# An antibody Fv against a DUF7674 family protein

A tryptophan in a helix near the target's C-terminus marks this binding site, with two of the antibody's heavy-chain loops gathered around it. The target is a DUF7674 family protein from Burkholderiales, and the binder is an Fv. All structures and outcomes here are computed rather than measured, so read every effect on binding as a prediction.

Target: MMENWNGFITNLTQVELLKLARDDAISDWGEDIKITVLFASIGRKIAEEFDEYLPDELVYIFNIIESAMSASDIGLKTLVATGLLEALYSKAASDAILWKRIENQLGEASRKYLIEWGGWSE

Starting design: VH: QVQLQQSGAEVKKPGESLKISCKGSGYRFSISFIGWVRQMPGKGLEWMGIIYLLLDDIRYSPSFQGQVTISADKSISTAYMQWSSLKASDTAMYYCARGQRGYFGDDPITATGAFGIWGQGTMVTVSS VL: DIQMTQSPSTLSASVGDRVTITCRASQSLMSDYAWYQQKPGKAPKLLIYQFGRRASGVPSRFSGSESGTEFTLTISSLQPDDFATYYCQQSNYYLLTFGQGTKLEIK

Folding the sequences together gives this model.
Amino acid sequence: MMENWNGFITNLTQVELLKLARDDAISDWGEDIKITVLFASIGRKIAEEFDEYLPDELVYIFNIIESAMSASDIGLKTLVATGLLEALYSKAASDAILWKRIENQLGEASRKYLIEWGGWSE
Amino acid sequence: QVQLQQSGAEVKKPGESLKISCKGSGYRFSISFIGWVRQMPGKGLEWMGIIYLLLDDIRYSPSFQGQVTISADKSISTAYMQWSSLKASDTAMYYCARGQRGYFGDDPITATGAFGIWGQGTMVTVSS
Amino acid sequence: DIQMTQSPSTLSASVGDRVTITCRASQSLMSDYAWYQQKPGKAPKLLIYQFGRRASGVPSRFSGSESGTEFTLTISSLQPDDFATYYCQQSNYYLLTFGQGTKLEIK
């Protein structure tokens, strides 16, 4: 169960900017960083640095996220949902243009979660 | 006011079934963690399990796995704990509690692993 | 399998005293810590969560700190309302564990 979240982070950090985001989070919070905080740090960085990723990197990132949100590993799904996706939304939501661009990258399961969690309609 | 209202006290015999409830009000119930905690008379707190309602993610303490069932009905903002066959050793106070919203910088996050809002408790007495 | 050892089990103190209650986890996890106060016949009340953050309405005389697998609750100057039982909690995403409790009694 806990090992699957580490594999998810390892896959995402093949993207250099996300590797830096992980390393920055660990530097800020220590090696004992709470798993939800690590996931939230990554989600926030995706929003903050959205224009810094290559198009192929964005496709890769959001495919990995959607894979987790569609998988049978409910524990990983909940970590991605409550940590990464909520932080992504919370950081981006005040900028409607940015949010629309991020929303267009989301897969169906990811979008459905954020709609239900946020109480907004498409 | 954010509140968790639990069902009333129960007096039962061994072997009977029981389902107790925890109704949330004053907030969006479906986007919360609801945990269940047992306190036997004169004893400490024991975590029994937790549910994240939006994803139906249910986790049990190893000590309670297979002993109780956690469930919810989101349409009426209610979580449940259920026994199929009560034992005298089930005599205890049972609390439900809502997960405390945490923070990452100024940004709220759903889960911290702590419980910020507690129900008033349901006393369950199981005796012959 | 996470085990929490809370000490002391009972503490006698006077109004105005500084007291410290300690919890030790059996292993370090990527997890959070919390402290609760419970008075007889009442539900527990959250005091400290998320690495020392005070819950809403909790007086500043309550503080938490941590080092490694050990974390503490400190009450800087006891008030009459503070005599209660205190519980620590450690959690990770999958597991939660309470300490055994510390009963804080008037001397």

Binder residues are marked heavy or light, and all others belong to the target. Numbering runs sequentially along each chain, without an antibody scheme. Each candidate is made from the current lead, the best design so far, and compared with it.

## Around the light-chain loops

The first candidate is light D32E. The original aspartate, in CDR-L1, rests against Lys34 and forms a salt bridge with it. With this mutation, the binder's predicted hold on the target is unchanged. Glutamate still touches Lys34 but loses the bridge, suggesting that this charge pair contributes little.

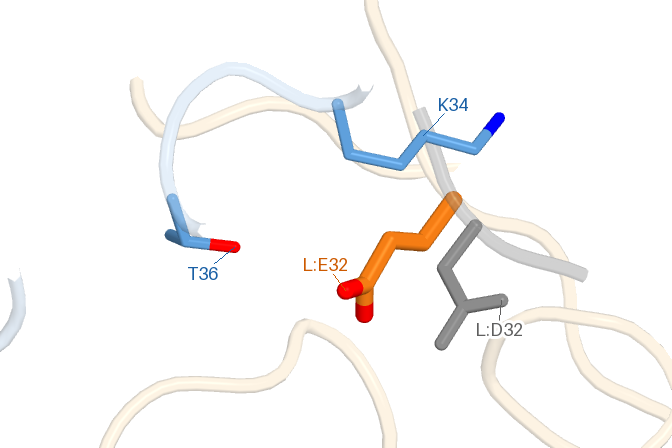
Light D32E near target Lys34 and Thr36, with the old side chain gray, the new one orange and target residues blue. Each close-up shows one of several predicted models, with close polar atoms joined by dashes; the description keeps to bonds found in a majority of the models.

Light Y94T replaces a CDR-L3 tyrosine that lies against Met1 and Met2. The modeled effect on binding is negligible. Threonine makes no lasting contact, while heavy Phe33 gains Thr78 and light Met30 gains Lys34. Chain ends are often mobile, which may make the target's N-terminus a poor anchor.

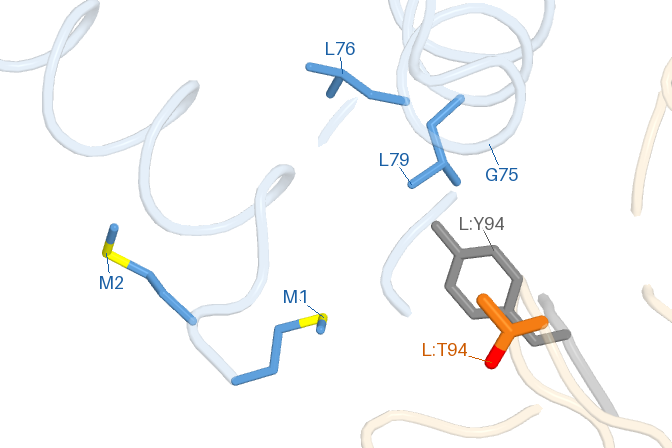
Light Y94T with target Met1, Met2, Gly75, Leu76 and Leu79.

Heavy D107R/light Y93R introduces two arginines. The CDR-H3 aspartate pairs with Arg44 and touches Ser90, and the CDR-L3 tyrosine covers Gly75 and Leu79. In a word, the prediction is worse. Heavy Arg107 has no steady partner, and light Arg93 shifts to Met2. Repulsion from Arg44 and the uncovering of a nonpolar patch are both plausible causes, but this pair cannot separate them.

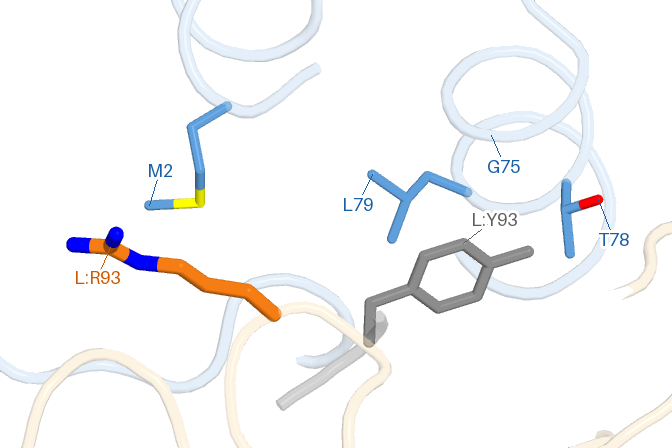
Light Y93R with target Met2, Gly75, Thr78 and Leu79.

## CDR-H2 and the helix carrying Trp117

Heavy F33L/L55I changes a CDR-H1 phenylalanine that grazes Thr78 and a CDR-H2 leucine lying among Lys77, Thr78 and Tyr113. Relative to the current lead, it is expected to bind about the same. Isoleucine keeps the leucine's partners, as suits a similar hydrophobic side chain, while heavy Leu33 has no steady contact.

Elsewhere, heavy Ile31 trades Trp117 for Trp120, heavy Arg28 loses its bond to Trp117, heavy Phe104 leaves Trp29, and heavy Asp107 gains a salt bridge to Lys91. These shifts may roughly cancel.

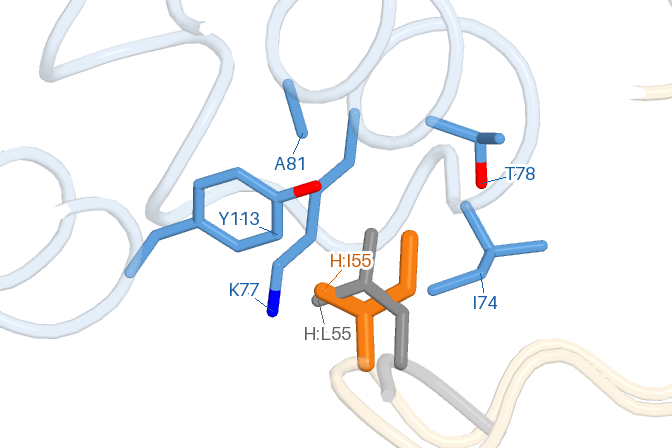
Heavy L55I with target Ile74, Lys77, Thr78, Ala81 and Tyr113.

In heavy L54H/light S28H, the outgoing CDR-H2 leucine contacts Tyr113, Glu116 and Trp117, and the CDR-L1 serine hydrogen-bonds to target Asp32. With these mutations, the predicted hold loosens. Heavy His54 keeps Tyr113 and bonds to Glu116 but leaves Trp117, and light His28 touches target Asp32 without a hydrogen bond. Heavy Arg28 also loses its bond to Trp117, and joins heavy Ile31 against Trp120. The cost could come from putting a polar ring in a leucine's place or from losing the serine's bond.

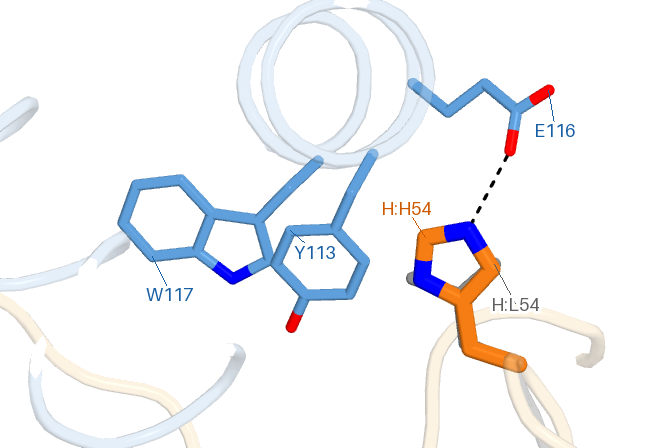
Heavy L54H with target Tyr113, Glu116 and Trp117.

## From Trp29 to Arg44

Light F51I removes a CDR-L2 ring that leans on Trp29 and Lys34. The computed effect on binding is neutral. Isoleucine has no stable contact, while light Tyr93 gains a hydrogen bond to the Gly75 backbone. Either the ring's packing is worth little by itself or the new bond compensates.

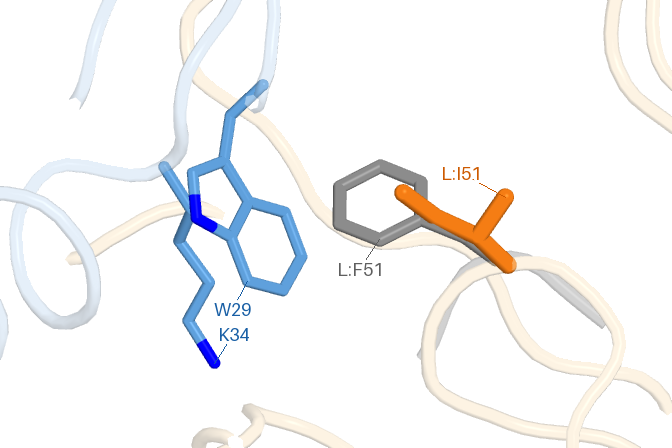
Light F51I with target Trp29 and Lys34.

Heavy D107G deletes the side chain that pairs with Arg44 and touches Ser90. The one-word prediction is neutral. Glycine only brushes Ser90, and light Met30 picks up Lys34. The salt bridge seems dispensable, perhaps because water solvates these charges about as well as they satisfy each other. Its loss alone is therefore unlikely to explain the double-arginine result.

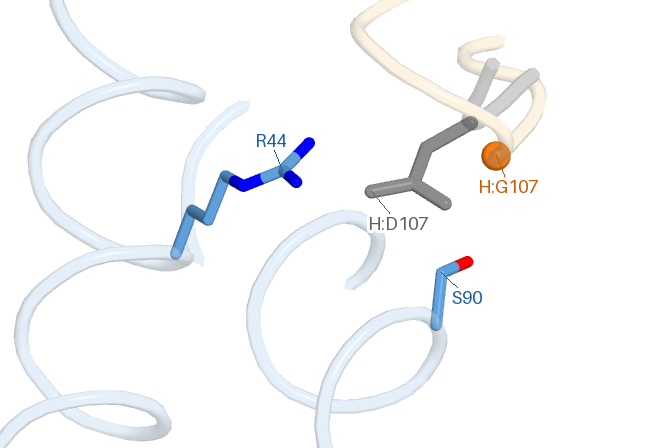
Heavy D107G with target Arg44 and Ser90.

## CDR-H1 and the central helices

Heavy S32Y enlarges a CDR-H1 serine that has no regular contact with the target. Relative to the current lead, still the starting design, it is predicted to bind better, and the mutation is carried forward.

The tyrosine makes no steady target contact either. Heavy Phe33 settles onto Thr78 and light Met30 onto Lys34, but both did so with the neutral light Y94T, so the contacts do not explain the gain. One possibility is that the ring steadies the antibody's own loops.

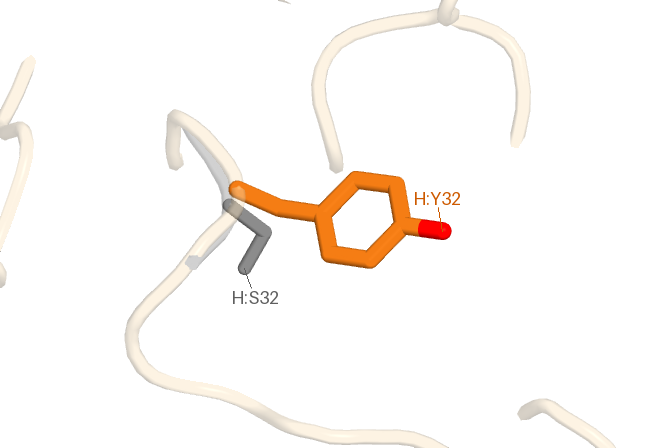
Heavy S32Y, with no target residue close enough to be drawn.

Light Y93F removes the hydroxyl from a tyrosine that, in the current lead, covers Gly75 and Leu79 and bonds to the Gly75 backbone. The modeled hold stays much the same. Phenylalanine loses the bond, keeps the packing and adds Thr78. The ring appears to matter more than the hydroxyl, which fits the poorer result for the pair containing arginine here.

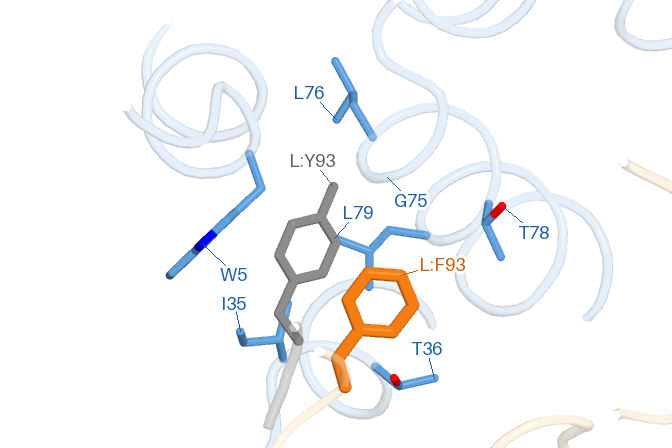
Light Y93F with target residues including Gly75, Thr78 and Leu79.

Heavy D107E lengthens the acid that meets Arg44 and Ser90. No appreciable effect on binding is predicted. Glutamate keeps Ser90 but loses the salt bridge, reinforcing the inference from glycine that the bridge is optional.

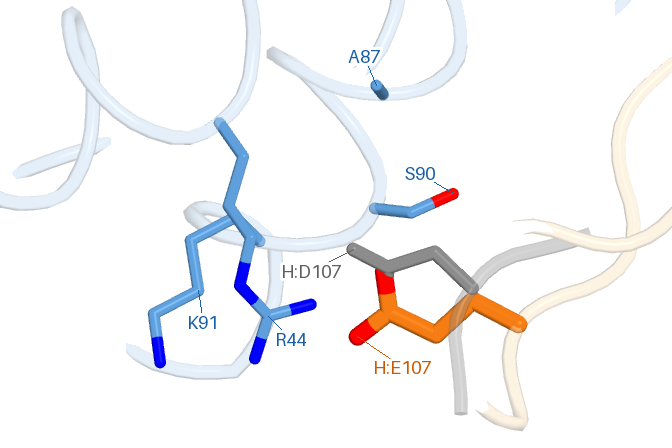
Heavy D107E with target Arg44, Ala87, Ser90 and Lys91.

Heavy R28Y/light S31R replaces a CDR-H1 arginine that hydrogen-bonds to the backbone of Glu116 and Trp117, and a CDR-L1 serine that skims target Asp32 and Lys34. Summed up in a word, predicted binding is worse. Heavy Tyr28 gives up those bonds and lies against Trp120. Light Arg31 bonds through its backbone to Lys34, and light Tyr94 gains Gly75. The penalty might reflect a poorly placed ring or a new positive charge beside Lys34.

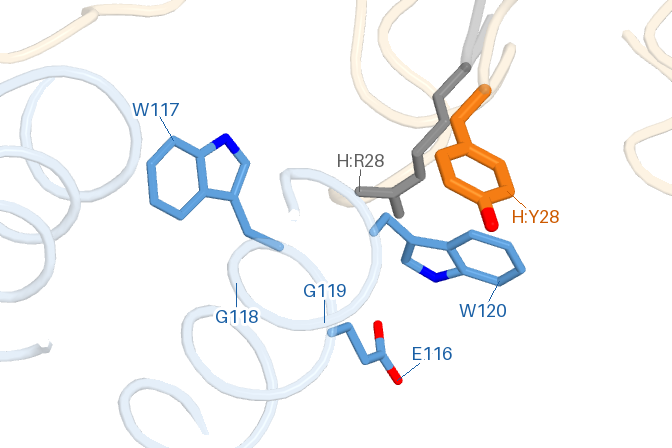
Heavy R28Y with the target stretch from Glu116 to Trp120.

Heavy D57I/G105I changes a CDR-H2 aspartate that touches Ile74 and hydrogen-bonds to Thr78, along with a CDR-H3 glycine just within reach of Arg44. Against the current lead, it is expected to bind more weakly. Heavy Ile57 keeps Ile74 but cannot make the side-chain bond, heavy Ile105 finds no steady partner, and heavy Leu55 gains Ala81. Thr78 may need a polar partner, or CDR-H3 may need a backbone shape that glycine allows and branched isoleucine resists.

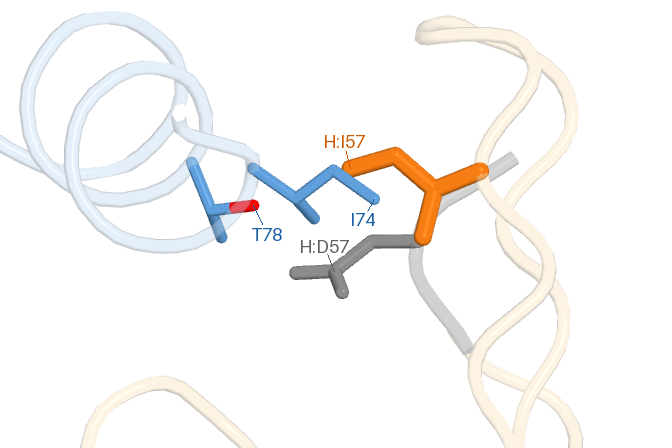
Heavy D57I with target Ile74 and Thr78.

## Beside Glu116

Heavy R28Q changes only the arginine that bonds to the Glu116 and Trp117 backbone. With glutamine there, the predicted grip is essentially unchanged. It hardly reaches Glu116, while heavy Leu55 gains Ala81, heavy Arg59 gains Ile74, and light Met30 forms a backbone-to-backbone bond with Ile35. The arginine's bonds thus look replaceable, and their loss alone probably does not account for heavy R28Y/light S31R.

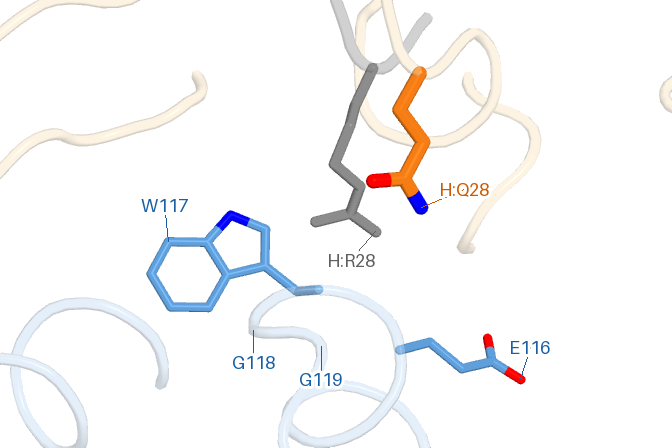
Heavy R28Q with target Glu116, Trp117, Gly118 and Gly119.

Heavy L54V shortens the leucine lying against Tyr113, Glu116 and Trp117. Its computed effect is neither favorable nor unfavorable. Valine loses only Trp117. Heavy Lys74 gains a salt bridge to Glu116, and the Ala81 and Ile74 contacts just described reappear. Since valine and histidine both leave Trp117, that loss is a weak explanation for the double-histidine result.

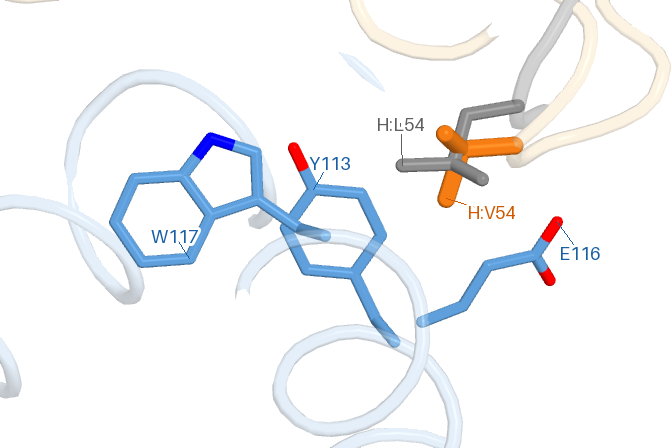
Heavy L54V with target Tyr113, Glu116 and Trp117.

## Thr36 and the neighboring loop

Heavy A111S adds a hydroxyl to a CDR-H3 alanine in slight contact with Thr36 and Thr82. Neutral is the word for this prediction. Serine makes no persistent contact, so its hydroxyl apparently finds nothing useful on the target. The backbone bond between light Met30 and Ile35 appears again.

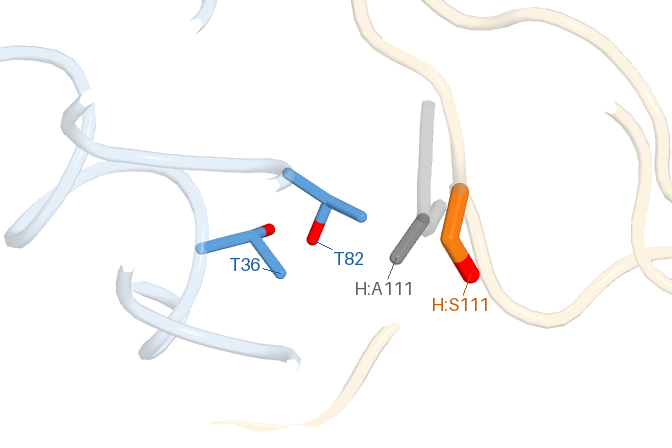
Heavy A111S with target Thr36 and Thr82.

Light S31A/F51Y changes the serine that skims target Asp32 and Lys34, and the phenylalanine that now contacts Trp29, Lys34 and Val37. Relative to the current lead, the pair is predicted to bind better, and both mutations are kept. Light Tyr51 retains Trp29 and Lys34, leaves Val37 and adds a hydrogen bond to the Lys34 backbone. Light Ala31 bonds to Lys34 through its own backbone, and light Met30 pairs with the Ile35 backbone.

Exposed loop backbone offers polar groups that a tyrosine hydroxyl can satisfy while the ring stays packed. That is an appealing explanation, since the other two bonds have each appeared in candidates that did not improve. Still, neither mutation is tested alone, so the credit belongs to the pair.

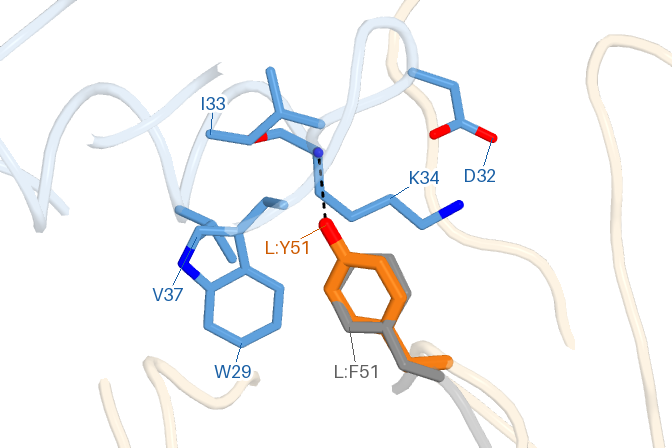
Light F51Y with target Trp29, Asp32, Ile33, Lys34 and Val37.

## The whole interface

The best design overall carries heavy S32Y and light S31A/F51Y. It is predicted to bind far better than the starting design, and its interface is modeled with confidence.

Final design: VH: QVQLQQSGAEVKKPGESLKISCKGSGYRFSIYFIGWVRQMPGKGLEWMGIIYLLLDDIRYSPSFQGQVTISADKSISTAYMQWSSLKASDTAMYYCARGQRGYFGDDPITATGAFGIWGQGTMVTVSS VL: DIQMTQSPSTLSASVGDRVTITCRASQSLMADYAWYQQKPGKAPKLLIYQYGRRASGVPSRFSGSESGTEFTLTISSLQPDDFATYYCQQSNYYLLTFGQGTKLEIK

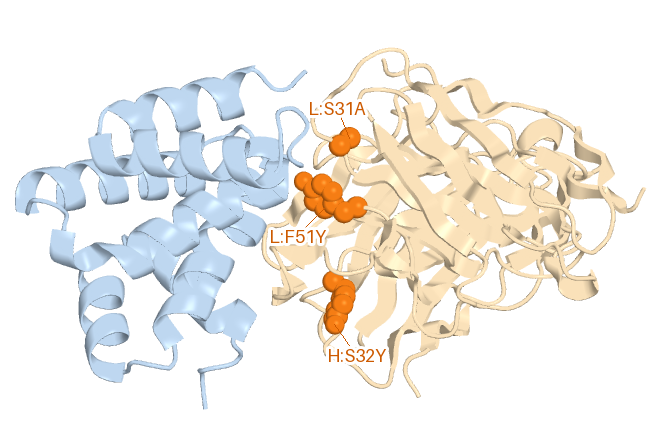
The final complex, with the target pale blue, the binder pale orange and the side chains that differ from the start as orange spheres.

The predictions favor a light chain that closely follows the target's Lys34 loop, with methionine at light 30 and small alanine at light 31 paired with tyrosine at light 51. Over the helices, they favor an aromatic ring at light 93 and aliphatic side chains at heavy 54 and 55. Tyrosine is preferred to serine at heavy 32, although it makes no steady target contact.

Other residues carry much of the modeled interface but remain untested. Heavy Tyr52 bonds to Tyr113, heavy Phe104 lies along the helix from Val37 to Arg44, and heavy Thr110 bonds to Glu86 and Trp117. By contrast, the salt bridges at heavy 107 and light 32, the arginine at heavy 28 and the ring at light 94 can each go with little predicted cost.

The disfavored changes all come in pairs: arginines at heavy 107 and light 93, histidines at heavy 54 and light 28, tyrosine at heavy 28 with arginine at light 31, and isoleucines at heavy 57 and 105. Although individual blame is uncertain, the predictions favor keeping nonpolar patches covered, preserving hydrogen-bond partners for target Asp32 and Thr78, retaining heavy Gly105, and avoiding new positive charge beside Lys34 or Arg44.